Designing a minibinder against an Acinetobacter DUF1871 family protein

A phenylalanine near the C-terminus of the target, a DUF1871 family protein from Acinetobacter, marks a site where hydrophobic helix faces lie among acidic side chains. The binder has 86 residues in three helices.

Target sequence: MSEEQKSDLFIQQIQNVLLHDWDPINIRKDASMQDEYDAYIADILDILENEQATAAEIADCLQAIEHDYMGLAKNPARAEEAAGKIWQYFEEFLA

Starting binder: SSAAERLREELKELARESEEALAANADEERIEELRRKLRELVRVYKRLKREAPGDPDVIQSGKLVLYIKGLLILAGRQAAAIKAAQ

Modelled complex:
């Protein structure tokens, strides 16, 4: 798999986790809203740019989005589960 | 718009530079230079997205930004690994 393909795959994997495992506003079944969370992918990649990044920082970012952008109470369990899956994909992306 | 078209073209060039840097095992200094260029273009992208979110050149630019961020993560990890092995 080329590096170009690895990057595209990882971005798609993040999108899928946000839509199917995080999905705080329950839009995953709405065909017209499948890209609703795409704006947040860049925030996650910015975290991962730092060699000292952790899955916990991703979870904190997701909770900040829940609270600050969506007006929801933070859901640590959901955010931590989604962050963990993104982290596993990140490890595969680096391999 | 003409500004969005220019942004998309600049991002395409940065994508090529980033691909070349990864293939050439570029050092941390080169990777940081490419990240700085990307940050400048992201500022333009965010402004144009607010002004014309449906513009096809803006949409394509957003995809290029994510792609380049992914490439530069790979390149940065590669540079750090090569340095650690020296």
């Amino acid at each position: 798999m080329s590096e170009e393909q690895k990057s595209d795959l990882f971005i798609q994997q993040i999108q899928n986790v946000l839509l199917h495992d995080w999905d705080p506003i329950n839009i995953r079944k709405d065909a017209s809203m499948q890209d609703e969370y795409d704006a947040y992918i860049a925030d996650i990649l910015d975290i991962l740019e730092n060699e000292q990044a952790t899955a916990a920082e991703i979870a904190d970012c997701l909770q900040a989005i829940e609270h600050d952008y969506m007006g929801l109470a933070k859901n640590p369990a959901r955010a931590e589960e989604a962050a963990g899956k993104i982290w596993q994909y990140f490890e595969e992306f680096l391999a | 718009s003409s500004a969005a078209e220019r942004l998309r073209e600049e991002l395409k060039e940065l994508a090529r530079e980033s691909e070349e840097a990864l293939a050439a095992n570029a050092d941390e200094e080169r990777i940081e230079e490419l990240r700085r260029k990307l940050r400048e273009l992201v500022r333009v992208y965010k402004r144009l997205k607010r002004e014309a979110p449906g513009d096809p050149d803006v949409i394509q630019s957003g995809k290029l930004v994510l792609y380049i961020k992914g490439l530069l993560i790979l390149a940065g990890r590669q540079a750090a690994a090569i340095k650690a092995a020296q």

Every structure and effect described here is computed rather than measured.

At the start, binder helix 3 lays L66, Y67, K69, I73, L74 and R77 along the site, with I73 and L74 against that phenylalanine, target F93. Each trial modifies the best design so far, called the reference, and is compared with it.

1. Q: Is the V42→T variant predicted to bind the target more tightly than the reference does? A: Yes, more tightly. Binder position 42, in helix 2, gains a hydroxyl with little change in size. Neither valine nor threonine keeps contact with the target, so the contacts do not explain the gain. T42 is carried forward.

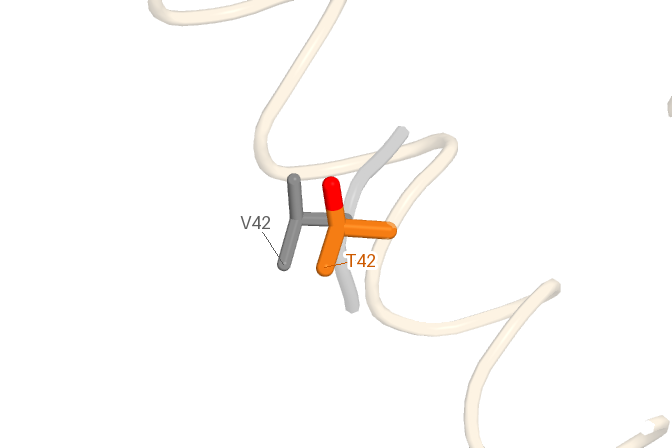
V42→T, with no target residue near enough to draw; close-ups show old side chains in gray, new ones in orange and target residues in blue. Each close-up shows one of several predicted models, with close polar atoms joined by dashes; only those that persist from model to model count as bonds in the text.

2. Q: Is the L74→K variant a stronger binder in the prediction? A: No, a far weaker one. Leucine rests against target E3 and F93, whereas the lysine variant cannot be placed reliably on the target. Lysine could pair with glutamate, but this reference seems to depend on the leucine's hydrophobic fit.

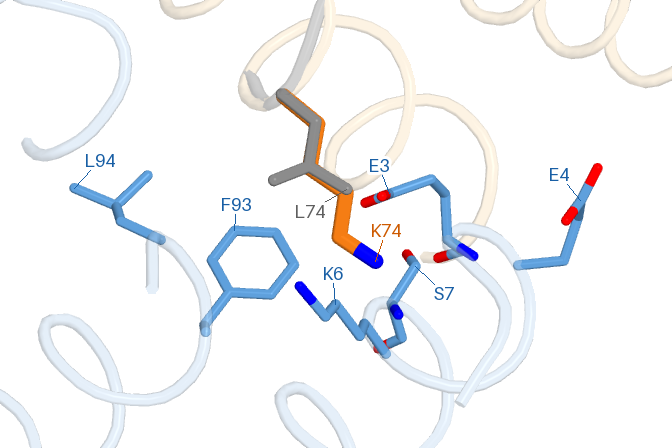
L74→K, overlaid on the reference pose, near target E3, K6, F93 and L94.

3. Q: Does R77→F improve predicted binding? A: No, it makes it much worse. Arginine lies against target E51, F90 and L94 and donates hydrogen bonds to the backbone of target L48 and N50. Phenylalanine keeps the packing but has no side-chain donor, which probably accounts for the loss.

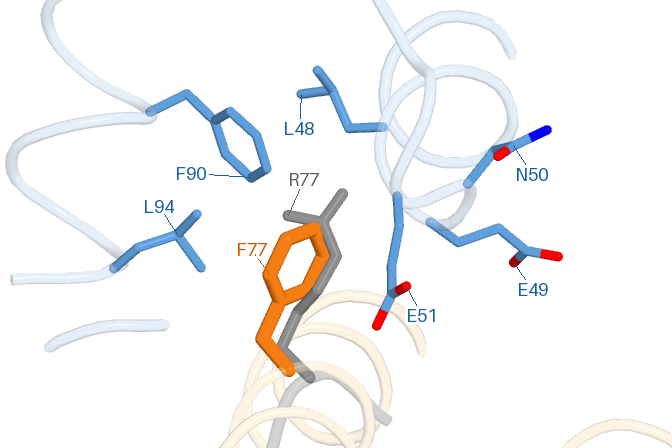
R77→F among target L48, N50, E51, F90 and L94.

4. Q: Does K69→V + R77→A strengthen modelled binding? A: No, it gets much weaker. Binder K69 normally touches target A42 and L45 and forms a salt bridge with D46, while R77 reaches the target backbone. With both shortened and uncharged, no dependable binding arrangement emerges. Either substitution could be responsible.

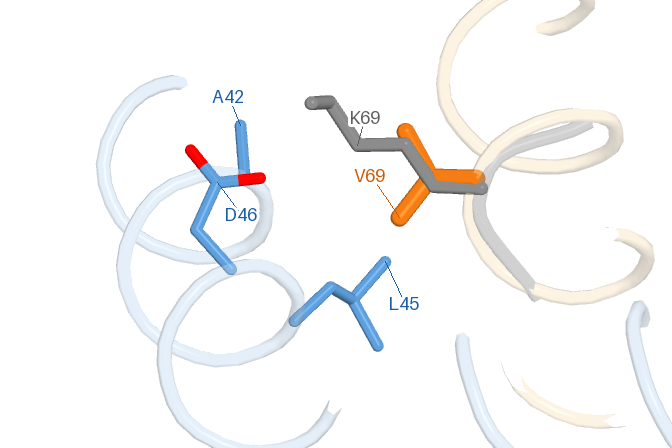
K69→V, overlaid on the reference pose, beside target A42, L45 and D46.

5. Q: Can I order R35→L + L66→F without expecting to lose binding? A: No, predicted binding drops sharply. In binder helix 2, R35 forms a salt bridge with target E49, which leucine only grazes. F66 keeps the old leucine's partners, target I11, I41 and A42, while binder Y67 leaves target D8. The missing salt bridge is a plausible cause, but the bulkier ring may also contribute.

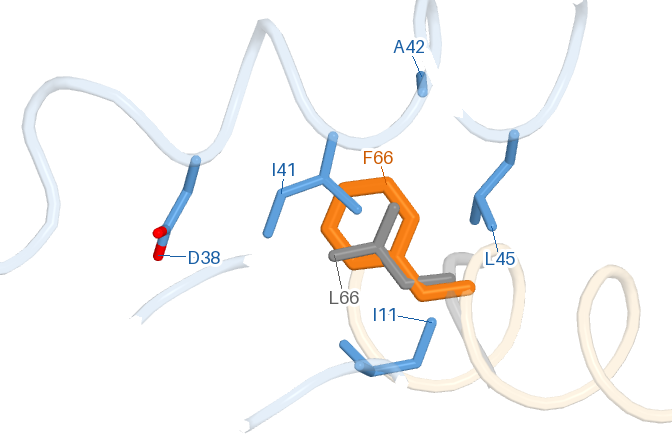
L66→F beside target I11, I41, A42 and L45.

6. Q: Is L66→R + L74→K favourable or unfavourable for predicted binding? A: Neither; it looks neutral. R66 retains target I11 but gives up I41 and A42. K74 stays against target F93, hydrogen-bonds to its backbone and forms a salt bridge with E3, though it nears the positive target K6. Binder Y67 and L71 pick up target E3, while Y67 loses its backbone hydrogen bond with target S7. Gains may offset losses, but why K74 fares better here than alone is unclear. The reference is unchanged.

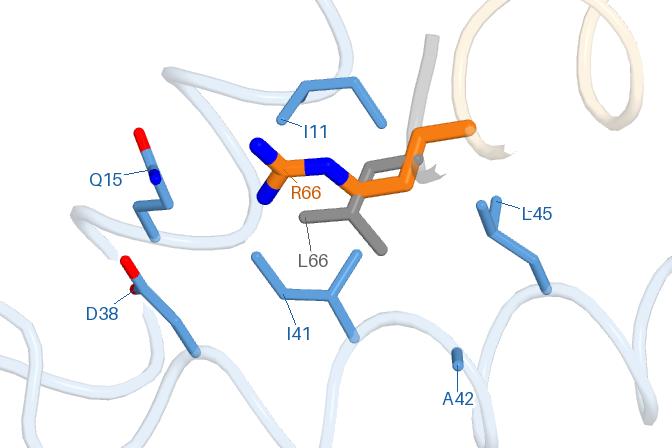
L66→R near target I11, Q15, D38, I41 and A42.

7. Q: Does the L22→G + L74→R variant bind more tightly than the reference in the model? A: No, far less tightly. Glycine removes helix 1 packing against target E3. R74 leaves target E3 and F93 to lie against L94 and hydrogen-bond to the backbone of L94 and A95. Binder I73 also loses target F93. The new bonds apparently cannot repay the lost packing, though neither substitution is isolated.

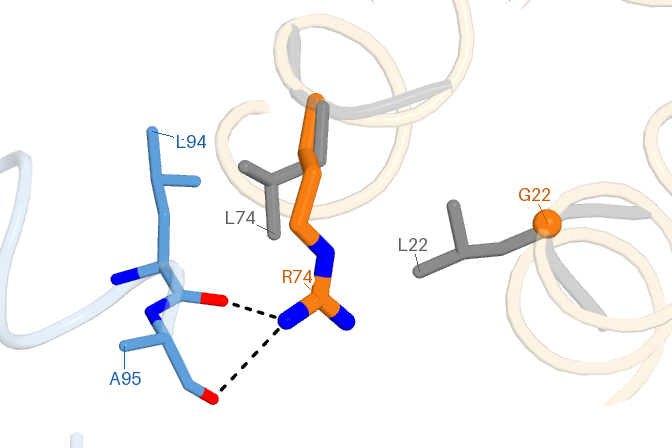
L22→G + L74→R, with the old binder overlaid on the new pose and target L94 and A95 drawn.

8. Q: Is the L74→F variant expected to be a stronger binder? A: No, a much weaker one. Phenylalanine keeps target E3 and F93 and adds L94, so the contacts alone do not explain the drop. Perhaps the rigid ring fits less comfortably than leucine. Touching more residues need not mean fitting better.

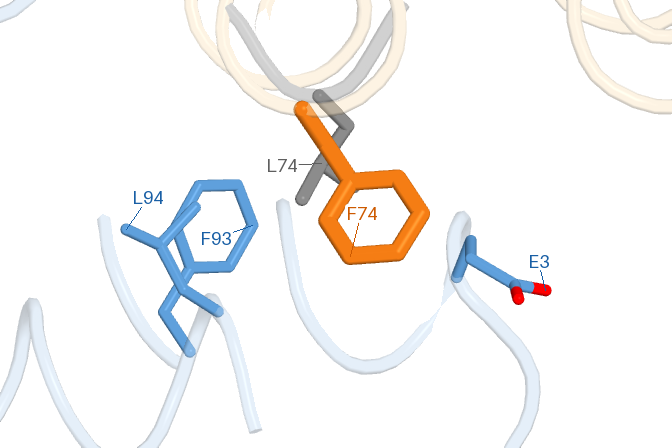
L74→F beside target E3, F93 and L94.

9. Q: Does L22→I + L71→E improve computed binding? A: No, it makes it far worse. I22 scarcely reaches target E3, and binder position 71 trades packing against target E4 for a hydrogen bond to S7. Binder E19, R35 and Y67 lose interactions too. A negative charge near the acidic end of this target helix may be unwelcome, although the altered branching at position 22 could also matter.

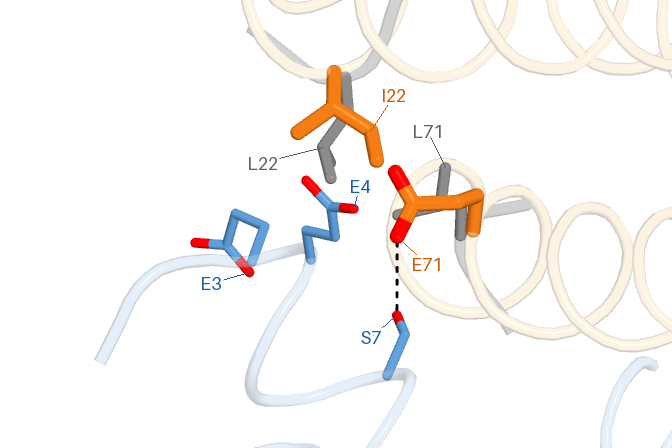
L22→I + L71→E near target E3, E4 and S7.

10. Q: Does K69→M strengthen predicted binding? A: No, it gets much weaker. Methionine has a similar length to lysine, still meets target A42 and L45, and even touches D46. Being neutral, however, it forms no salt bridge with D46. With the packing preserved, the lost charge is the likely cause.

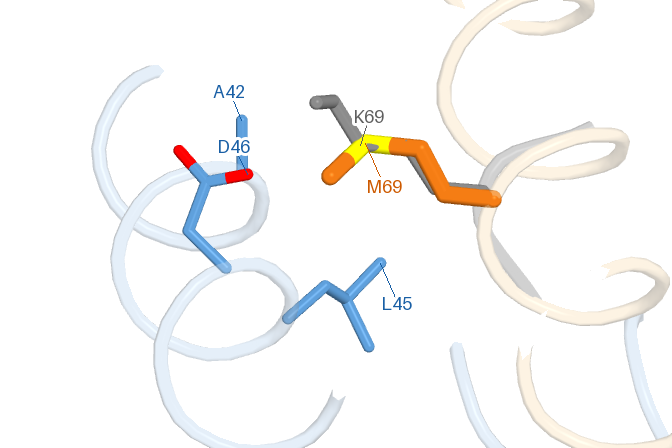
K69→M beside target A42, L45 and D46.

11. Q: Can I order R77→K and expect binding to hold? A: No, it is predicted to fall steeply. Lysine keeps the charge but touches only target L94, losing E51, F90 and the backbone bonds to L48 and N50. Elsewhere, binder L66 gains target L45, while packing against target E4 and D8 is lost. Taken with trial 3, this suggests that arginine's broad, hydrogen-bonding tip offers something neither charge nor bulk supplies alone.

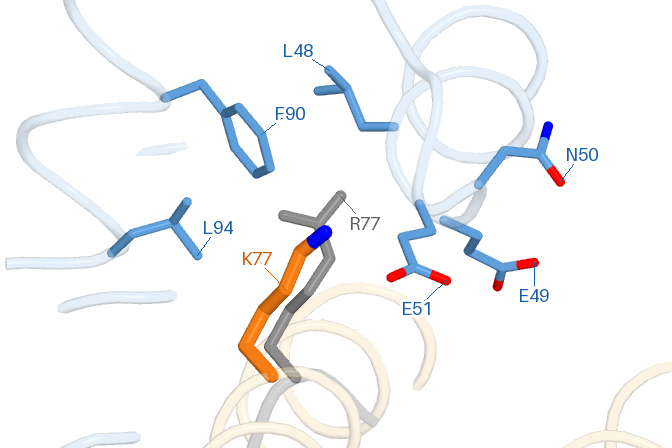
R77→K among target L48, N50, E51, F90 and L94.

12. Q: Is K69→R + L74→K favourable or unfavourable for modelled binding? A: Strongly unfavourable. The reference holds target D46 through K69 and target F93 through L74, but the variant's placement is too uncertain to assign contacts. L74→K alone is already very costly in this reference, so we learn little about arginine at position 69.

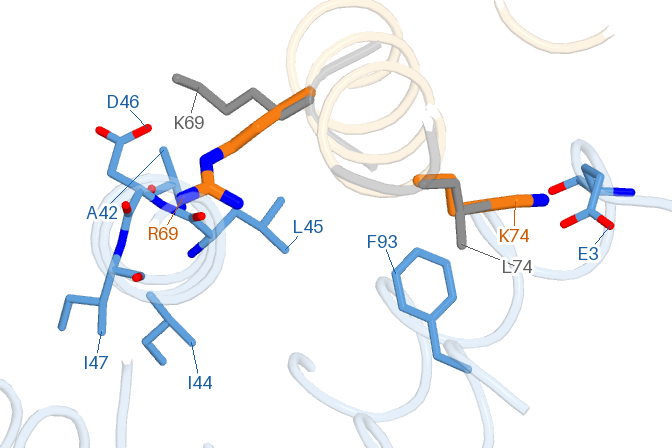
K69→R + L74→K, overlaid on the reference pose, near target E3, L45, D46 and F93.

13. Q: Is the R35→M + L74→A variant expected to bind more tightly than the reference? A: No, far less tightly. Methionine cannot form the salt bridge with target E49, and alanine removes most of the side chain that meets target E3 and F93. The binder finds no convincing position, and the two effects cannot be separated.

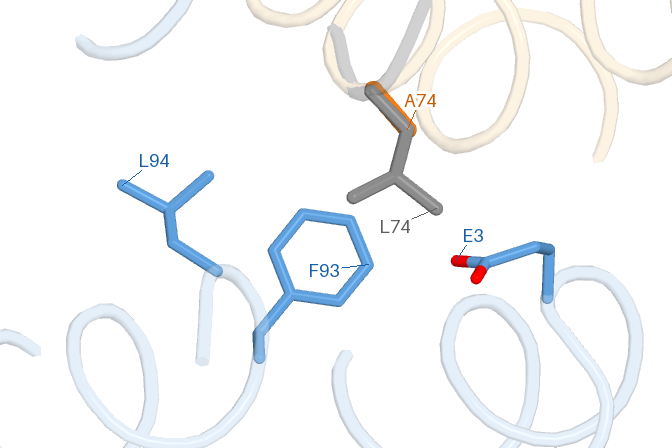
L74→A, overlaid on the reference pose, beside target E3, F93 and L94.

14. Q: Is the L71→A + L74→I variant predicted to be a stronger binder? A: No, a far weaker one. Binder L71 normally meets target E4, and L74 meets target E3 and F93; the variant has no trustworthy bound structure. Both replacements are nonpolar, so size or shape at one or both positions probably matters.

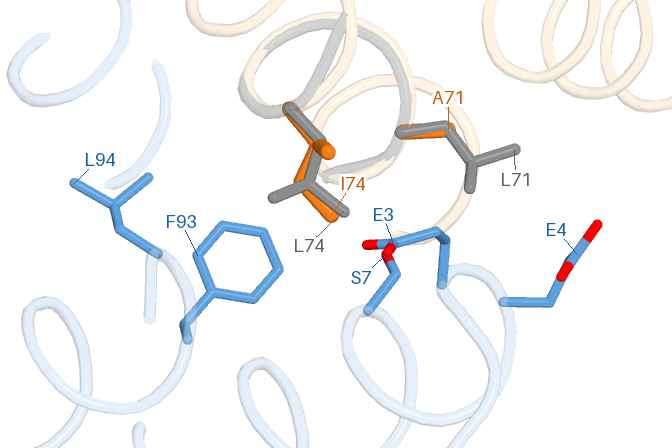
L71→A + L74→I, overlaid on the reference pose, near target E3, E4, S7 and F93.

15. Q: Does E19→K + L22→Y improve predicted binding? A: No, it makes it much worse. Binder E19 sits near the like-charged target E4, with L22 against target E3. In the variant the binder docks differently: K19 forms a salt bridge with target D46, and Y22 meets target A42. This arrangement appears poorer despite its new charge pair, and either substitution might drive the shift.

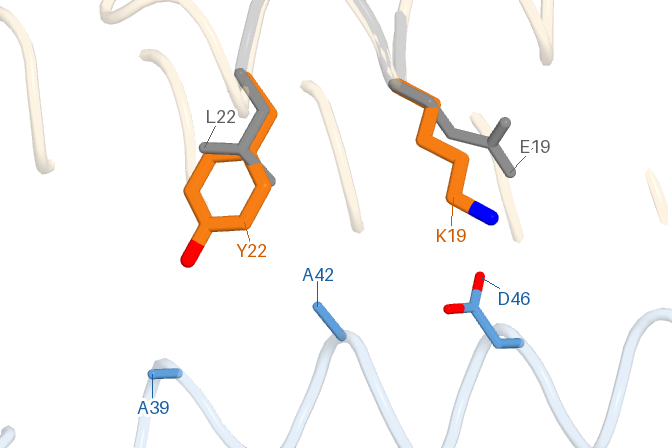
E19→K + L22→Y, with the old binder overlaid on the new pose, near target A39, A42 and D46.

16. Q: Does G70→L + G76→A strengthen modelled binding? A: Yes, it does. In binder helix 3, G70 only brushes target S7 and F93, whereas leucine packs against S7, F10, I11, L45 and F93. Binder L66 gains target L45, E19 leaves target E4, and Y67 loses its backbone hydrogen bond with target S7. Position 76 makes no lasting target contact before or after. Filling a hydrophobic gap is the likely explanation, but alanine may also steady the helix, and neither is tested alone. Both are carried forward.

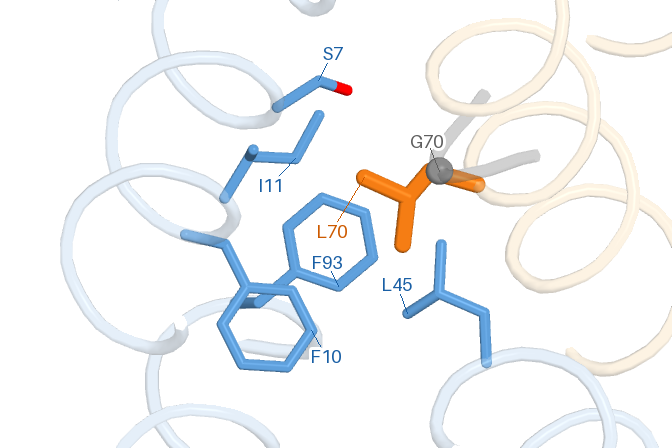
G70→L among target S7, F10, I11, L45 and F93.

17. Q: Can I order L74→K in this new reference without expecting to lose binding? A: Yes, predicted binding holds about steady. Leucine here touches only target F93. Lysine keeps that contact and adds a hydrogen bond to the F93 backbone and a salt bridge with target E3, though it approaches the positive target K6. Binder K69 also gains a salt bridge with target E49, and R77 a bond to the backbone of target L48. The contrast with trial 2 suggests that a better-anchored helix depends less on L74. With no clear gain, leucine stays.

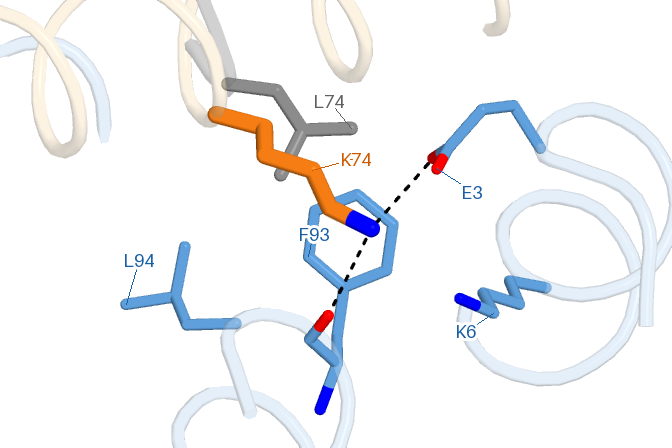
L74→K beside target E3, K6, F93 and L94.

The best design is that of trial 16, carrying V42→T + G70→L + G76→A. It is predicted to bind far better than the start, with a confidently modelled interface.

Final binder: SSAAERLREELKELARESEEALAANADEERIEELRRKLRELTRVYKRLKREAPGDPDVIQSGKLVLYIKLLLILAARQAAAIKAAQ

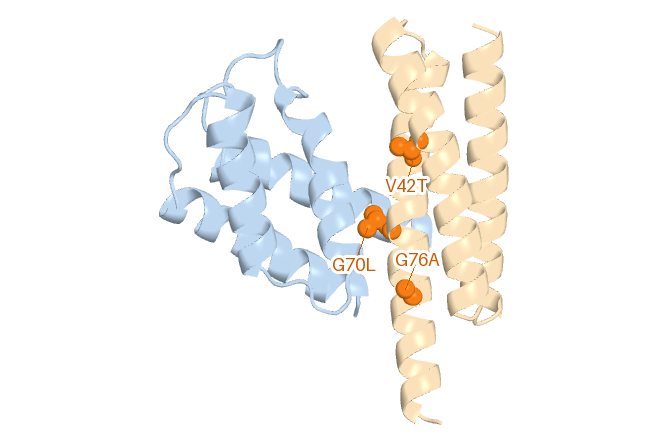
The final complex, with the target pale blue, the binder pale orange and side chains that differ from the start as orange spheres.

What does this target want from a binder? The predictions favour a helix with a hydrophobic centre and positive side chains alongside. Binder L66, L70 and I73 cover target F10, I11, I41, L45, L48, F90 and F93, while Y67 and L22 meet the start of the target's first helix. Position 69 favours lysine, whose charge pairs with target D46. Position 77 favours arginine against target E51, F90 and L94, although its backbone hydrogen bonds do not appear in the final model. Leucine is the safest choice at position 74, where lysine is tolerated only in some backgrounds. Away from the interface, T42 is favoured for reasons the contacts do not reveal.

The predictions argue against neutralizing K69, replacing R77 with lysine or phenylalanine, and putting phenylalanine at position 74. Substitutions at binder E19, L22, R35 and L71 also fare badly, but only in pairs, so those warnings are less certain.